# Editing a nanobody against endolysin

The target is endolysin: MGNRAKLSAAMLALMAAGASAPTLMDQFLDEKEGNSLTAYRDGSQGIWTICRGATRIDGKPVTQGMKLTKAKCDQVNAIERDKALAWVDRNIHVPLTPPQKVGIASFCPYNIGPGKCFPSTFYQRINAGDRKGACEAIRWWIKDGGKDCRVRSNNCYGQVTRRDQESALTCWGIDQ

The starting nanobody, numbered sequentially along its chain: EVQLVESGGGLVQAGGSLRLSCVASGITISDDIMAWYRQPPGNERDWVATIYEDVTVYADSVKGRFTVSRDNAKNTLYLQMNSLEPEDTATYYCWDYDNDIWGQGTLVTVSS

Here is the predicted structure of the unmutated complex.
Amino acid sequence: MGNRAKLSAAMLALMAAGASAPTLMDQFLDEKEGNSLTAYRDGSQGIWTICRGATRIDGKPVTQGMKLTKAKCDQVNAIERDKALAWVDRNIHVPLTPPQKVGIASFCPYNIGPGKCFPSTFYQRINAGDRKGACEAIRWWIKDGGKDCRVRSNNCYGQVTRRDQESALTCWGIDQ
Amino acid sequence: EVQLVESGGGLVQAGGSLRLSCVASGITISDDIMAWYRQPPGNERDWVATIYEDVTVYADSVKGRFTVSRDNAKNTLYLQMNSLEPEDTATYYCWDYDNDIWGQGTLVTVSS
Repeated sequence: MGNRAKLSAAMLALMAAGASAPTLMDQFLDEKEGNSLTAYRDGSQGIWTICRGATRIDGKPVTQGMKLTKAKCDQVNAIERDKALAWVDRNIHVPLTPPQKVGIASFCPYNIGPGKCFPSTFYQRINAGDRKGACEAIRWWIKDGGKDCRVRSNNCYGQVTRRDQESALTCWGIDQ
Repeated sequence: EVQLVESGGGLVQAGGSLRLSCVASGITISDDIMAWYRQPPGNERDWVATIYEDVTVYADSVKGRFTVSRDNAKNTLYLQMNSLEPEDTATYYCWDYDNDIWGQGTLVTVSS
């Protein structure tokens, strides 16, 4: 009950329906990353981006004016989604349900990256079986460029929200 | 007594429509995740649709043909089934995810 308020109605409905990890991952990443059929600039670096944040399509850089079909973006998005889920399968050594896989896959390999995840307290705790402690450790990752995202004027509160949601997914169904 | 009671099932020709109802008593379902499942003869129970707040999600096999809705004032969940096919023949159940309560089911038979 307590973590239910952190997740969207769409996520909760899919989770209640017993949706697979790939289906849940697609819904969650669309909510957090967006999904555009037309190239746009990532505001921080000016890099051309398309679909769910891809910067390369078929080995070639995304360029201004590029448009893709929904089917092509689904294909591109599925590759990155499946890489993240496979990383979880290989590196997280405790049993996971589909919501739990999605929380970890979004947080670790997809968002902060394996390089930051492997040395993290989260990674140590989850593989030691300390699920509640691992979920708390996810919520510590709330800085952007050294700025505390809990401070509204820093314009990154969405990262606090995302960490809360990833934490809620990672511990979903664990008795509270 | 807490219960969910489905109604509206029956025999219908392919291409026809039916509206199923699920009336809840002893609980209020307005804030609950509610779902429809179906069990074809001799098969396992399959998910059909889920509703939570104003969000609905559907199994691929029924998208575009079925619509789940609810009337909170009547404490009732609905399933509007259009363009019915013989493969839709099943006993239909409503389920309250939050309370883990199932209805008794209502039989839908779709003839060719």

All structures and binding effects described here are computed predictions, not measurements.

## Mutant 1

Is binding diminished with serine in place of the binder's Tyr52 and asparagine in place of Asp100?

Prediction: Yes, diminished. The edits remove an aromatic ring from CDR2 and a negative charge from CDR3. Neither this mutant nor the starting design docks reliably, so contacts cannot explain the decline.

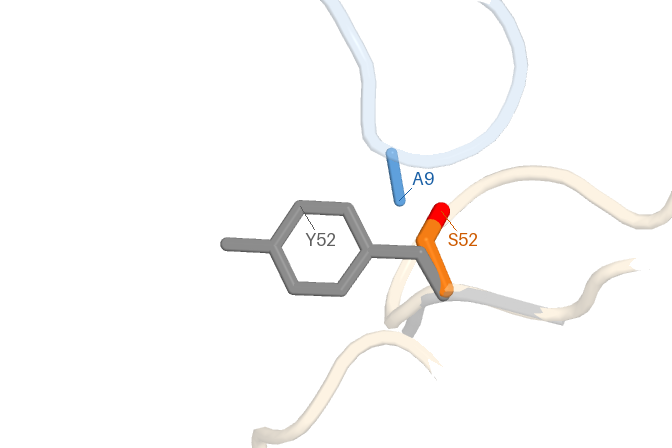
Serine in place of Tyr52 near target Ala9, with the old binder overlaid on the new pose (old side chain gray, new orange, target blue). Here and below, any dashes link polar atoms that lie close in one sampled model; the text counts only contacts that most of the models share.

## Mutant 2

Would ordering glycine in place of both Tyr52 and Asp54, with aspartate in place of Val55, give me a better binder?

Prediction: No, a worse binder. Glycines can loosen a loop, which may be costly in CDR2, but the placement on the target remains uncertain.

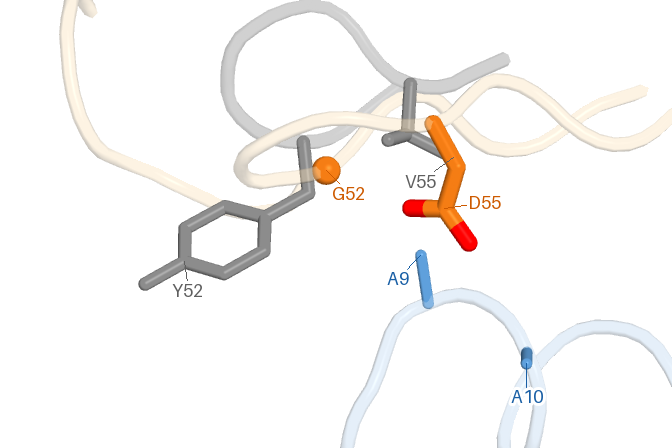
Glycine in place of Tyr52 and aspartate in place of Val55 near target Ala9 and Ala10, with the old binder overlaid on the new pose.

## Mutant 3

True or false: aspartate in place of both Thr28 and Tyr52, with glycine in place of Asp54, would boost affinity.

Prediction: False; affinity goes down. CDR1 gains a negative charge and CDR2 loses its ring, with no dependable pose to show which matters.

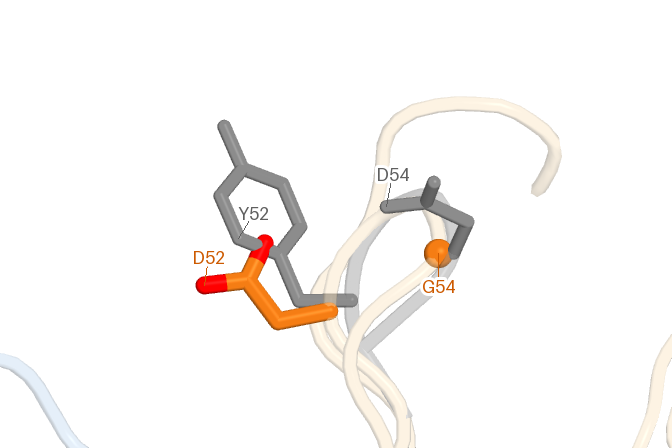
Aspartate in place of Tyr52 and glycine in place of Asp54, with the old binder overlaid on the new pose and no target residue close enough to draw.

## Mutant 4

Would you expect valine in place of Tyr52 and glutamine in place of Asp98 to help the binder engage the target?

Prediction: No, they should hinder engagement. CDR2 gets a smaller hydrophobic side chain and CDR3 loses a charge. Docking is still unresolved, so the starting design remains the best so far.

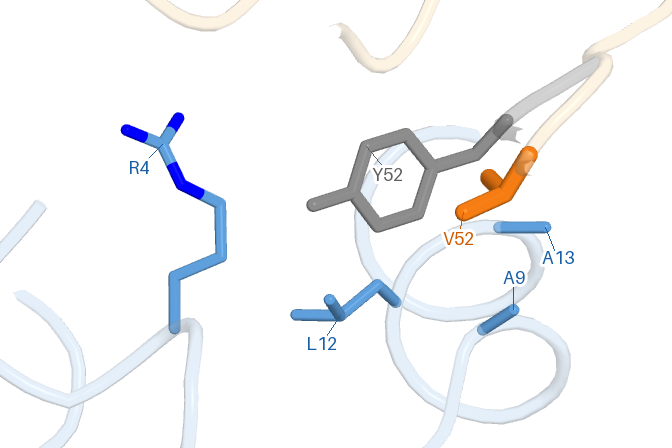
Valine in place of Tyr52, with target Arg4, Ala9, Leu12 and Ala13.

## Mutant 5

Is binding diminished with isoleucine in place of both Thr56 and Val57?

Prediction: No; it is enhanced, and both CDR2 edits carry forward. The binder now has a credible pose, with Ile57 resting against Ala13 and Leu14 of a target helix. Its extra carbon plausibly suits this nonpolar patch. Ile56 makes no lasting contact, though an indirect contribution is possible.

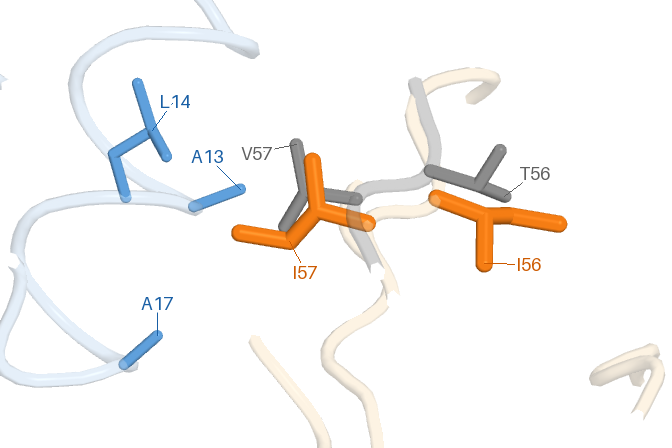
Isoleucine in place of Val57 and Thr56, with target Ala13, Leu14 and Ala17.

## Mutant 6

Would ordering tyrosine in place of Asp32, phenylalanine in place of Tyr97 and asparagine in place of Asp100 improve on the best design so far?

Prediction: No, a worse binder, with no reliable pose. Before the edits, Asp32 grazes target Arg4, Tyr97 lies against target Met1 and Ala16, and Asp100 has no stable partner. A bulky ring at 32 may fit poorly, but the edits cannot be separated.

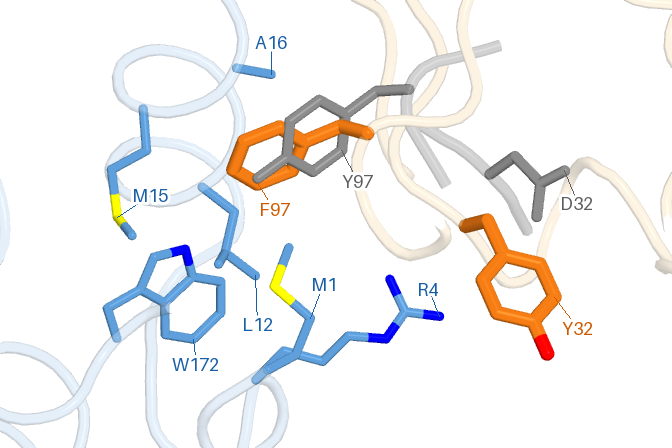
Phenylalanine in place of Tyr97 and tyrosine in place of Asp32, with target Met1, Arg4, Leu12, Met15, Ala16 and Trp172.

## Mutant 7

True or false: leucine in place of Ile29, glutamate in place of Asp31 and histidine in place of Asp32 would boost affinity.

Prediction: True, affinity goes up, and all three CDR1 edits are kept. Position 29 still has no steady contact, 31 retains its backbone hydrogen bond with target Arg4, and 32 still only brushes that arginine. These unchanged contacts leave the gain unexplained.

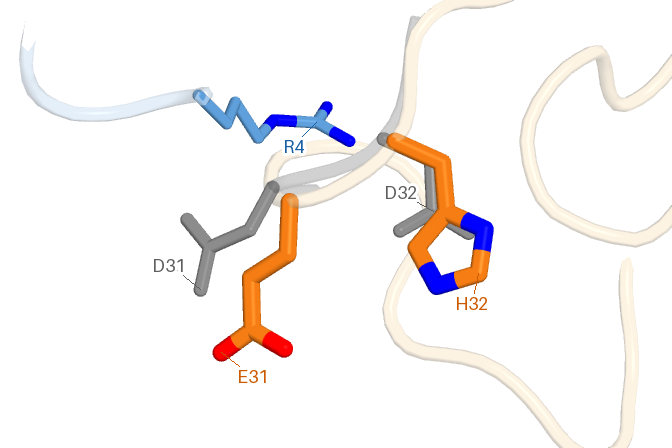
Glutamate in place of Asp31 and histidine in place of Asp32, with target Arg4.

## Mutant 8

Would you expect aspartate in place of Glu31, arginine in place of Thr50 and histidine in place of Tyr97 to help engagement?

Prediction: No, they should hinder it greatly. In the best design so far, Glu31 makes a backbone hydrogen bond with target Arg4, Thr50 meets target Ala13, and Tyr97 meets target Ala16. The mutant has no settled pose. A long, charged arginine seems ill suited to the alanine surface, although the other edits may contribute.

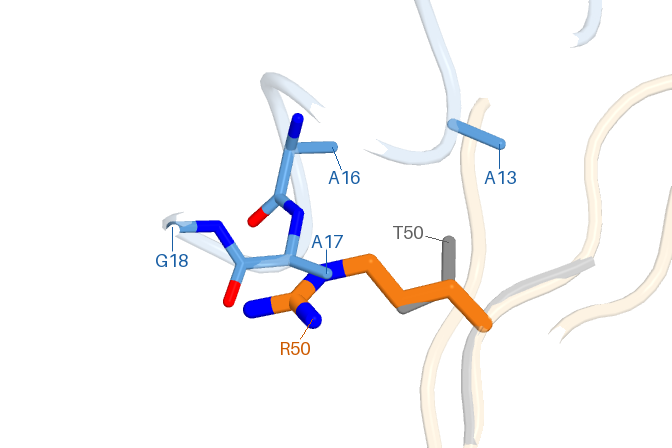
Arginine in place of Thr50, overlaid on the earlier pose, with target Ala13, Ala16, Ala17 and Gly18.

## Mutant 9

Is binding diminished with leucine in place of Ile33, methionine in place of Ile57 and isoleucine in place of Tyr97?

Prediction: Yes, sharply diminished, and docking becomes uncertain. Beforehand, Ile33 nestles against target Arg4, Leu12 and Ala16, Ile57 against Ala13 and Leu14, and Tyr97 against Ala16. Every replacement is hydrophobic, which suggests that shape matters too.

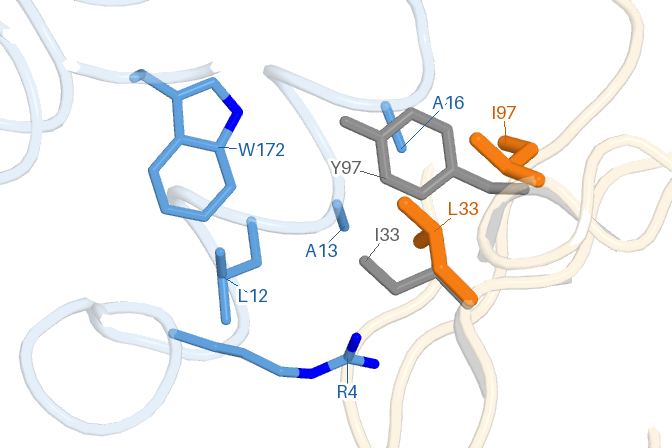
Leucine in place of Ile33 and isoleucine in place of Tyr97, overlaid on the earlier pose, with target Arg4, Leu12, Ala13, Ala16 and Trp172.

## Mutant 10

Would ordering methionine in place of Ile33, aspartate in place of Tyr52 and tryptophan in place of Tyr97 give me a better binder?

Prediction: No, a much worse binder, lacking a trustworthy pose. The existing Tyr52 hydrogen-bonds to target Arg4 and lies against Arg4, Ala9 and Leu12. Aspartate could bury a charge there, while the larger side chain at 97 and the more flexible one at 33 could disturb packing around target Ala16.

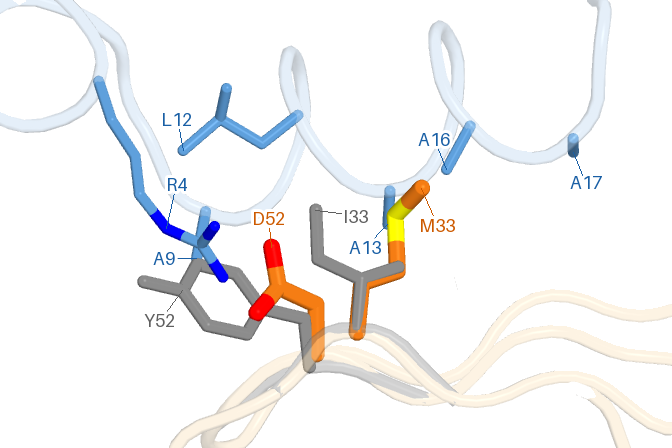
Aspartate in place of Tyr52 and methionine in place of Ile33, overlaid on the earlier pose, with target Arg4, Ala9, Leu12, Ala13, Ala16 and Ala17.

## Mutant 11

True or false: leucine in place of Tyr52 and valine in place of Ile57 would boost affinity.

Prediction: False; affinity goes down steeply. Leu52 still reaches target Ala9 and Leu12 but loses the tyrosine's hydrogen bond and packing with Arg4. Val57 still touches target Ala13 and Leu14, with a shorter side chain. Losing a hydrogen bond without replacing it may hurt, as may thinner packing at 57.

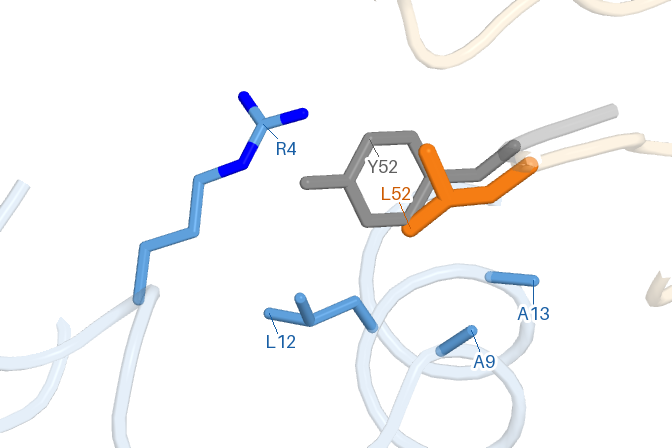
Leucine in place of Tyr52, with target Arg4, Ala9, Leu12 and Ala13.

## Mutant 12

Would you expect valine in place of Ile33 and leucine in place of Ile57 to help engagement?

Prediction: No, they should hinder it severely, and the pose becomes doubtful. Valine shortens the side chain that meets target Arg4, Leu12 and Ala16. Leucine keeps isoleucine's size but moves its branch, perhaps spoiling the fit against target Ala13 and Leu14.

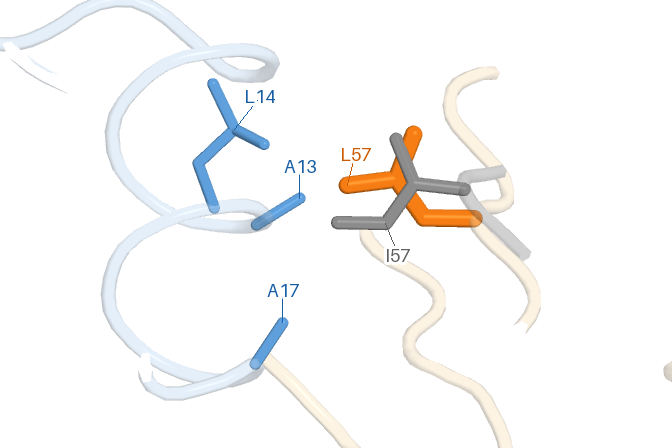
Leucine in place of Ile57, with target Ala13, Leu14 and Ala17.

## Mutant 13

Is binding diminished with tyrosine in place of His32, valine in place of Ile57 and phenylalanine in place of Tyr97?

Prediction: Yes, greatly diminished. The original residues touch target Arg4 (lightly), Ala13 and Leu14, and Ala16, respectively, whereas the mutant has no clear placement. It shares Tyr32 and Phe97 with mutant 6 and Val57 with mutant 11, so no single cause emerges.

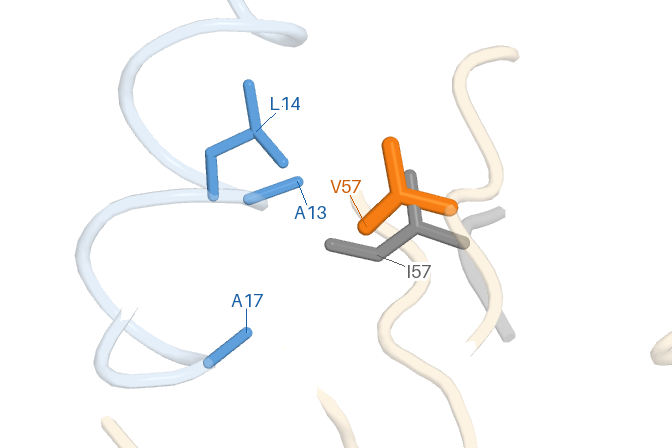
Valine in place of Ile57, with target Ala13, Leu14 and Ala17.

## Mutant 14

Would ordering valine in place of Ile33, serine in place of Tyr52, phenylalanine in place of Tyr97 and asparagine in place of Asp100 give me a better binder?

Prediction: Yes, a much better binder, and all four edits carry forward. Val33 retains only target Leu12. Ser52 gives up Arg4 and Leu12, but hydrogen-bonds to the backbone of target Ala9 and sits against Ala9 and Ala13. Phe97 extends the tyrosine's Ala16 contact to target Met1, Met15 and Trp172, a nonpolar cluster suited to a ring without a hydroxyl. Position 100 still lacks a steady partner.

Elsewhere, binder Tyr37 gains a hydrogen bond to the backbone of target Ala16, and binder Trp95 now leans on that residue. Smaller side chains at 33 and 52 may let the helix settle closer. Each edit also appears in an earlier, lower-ranked mutant, so the benefit probably depends on context.

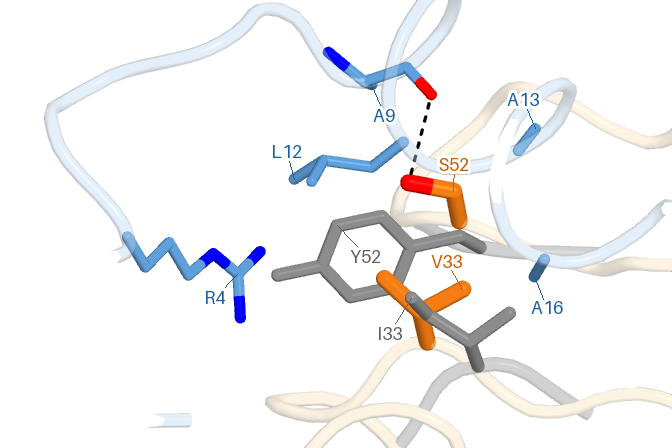
Serine in place of Tyr52 and valine in place of Ile33, with target Arg4, Ala9, Leu12, Ala13 and Ala16.

## Mutant 15

True or false: serine in place of Thr50, aspartate in place of Ser52, phenylalanine in place of Glu53 and valine in place of Ile57 would boost affinity.

Prediction: False; affinity drops sharply, and no reliable pose remains. All four original CDR2 residues line the target helix: Thr50 at Ala13, Ser52 at Ala9 and Ala13, Glu53 at Ala9, and Ile57 at Ala13 and Leu14. Aspartate may sacrifice serine's backbone hydrogen bond, while the other edits trim packing or add bulk.

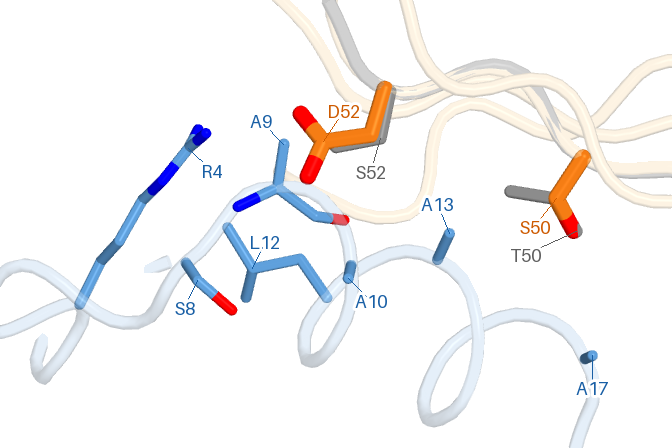
Aspartate in place of Ser52 and serine in place of Thr50, overlaid on the earlier pose, with target Arg4, Ser8, Ala9, Ala10, Leu12, Ala13 and Ala17.

## What this target wants

Mutant 14 is the best design overall, predicted to bind far better than the start, with a confidently modelled interface: EVQLVESGGGLVQAGGSLRLSCVASGITLSEHVMAWYRQPPGNERDWVATISEDVIIYADSVKGRFTVSRDNAKNTLYLQMNSLEPEDTATYYCWDFDNNIWGQGTLVTVSS

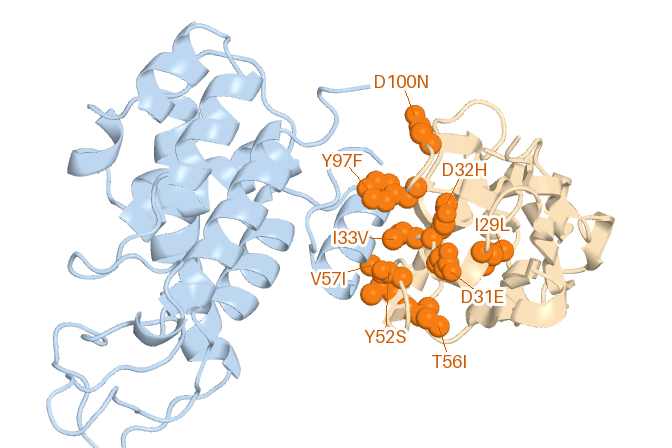
The whole final complex, with the target pale blue, the binder pale orange and side chains that differ from the start as orange spheres.

The predictions favor a close, mostly nonpolar fit around the target's alanine-rich helix from Ala9 to Ala17. Compact binder side chains line it: Val33 on Leu12, Thr50 on Ala13, and Val55 on Ala9 and Ala10. Binder Ile57 covers Ala13 and Leu14, and Glu53 also touches Ala9. Binder aromatics complete the surface, with Trp47 on Ala17, Trp95 on Ala16, and Phe97 among Met1, Met15, Ala16 and Trp172.

Because alanine side chains cannot hydrogen-bond, the polar anchors lie elsewhere. Binder Ser52 and Tyr37 bond to the target backbone at Ala9 and Ala16, and binder Asp98 forms a salt bridge with target Arg4.

The predictions disfavor aspartate at 52, arginine at 50, tyrosine at 32, and valine, leucine or methionine in place of Ile57. Every mutant combines several edits, so these warnings are inferences, and the favored residues are best kept together.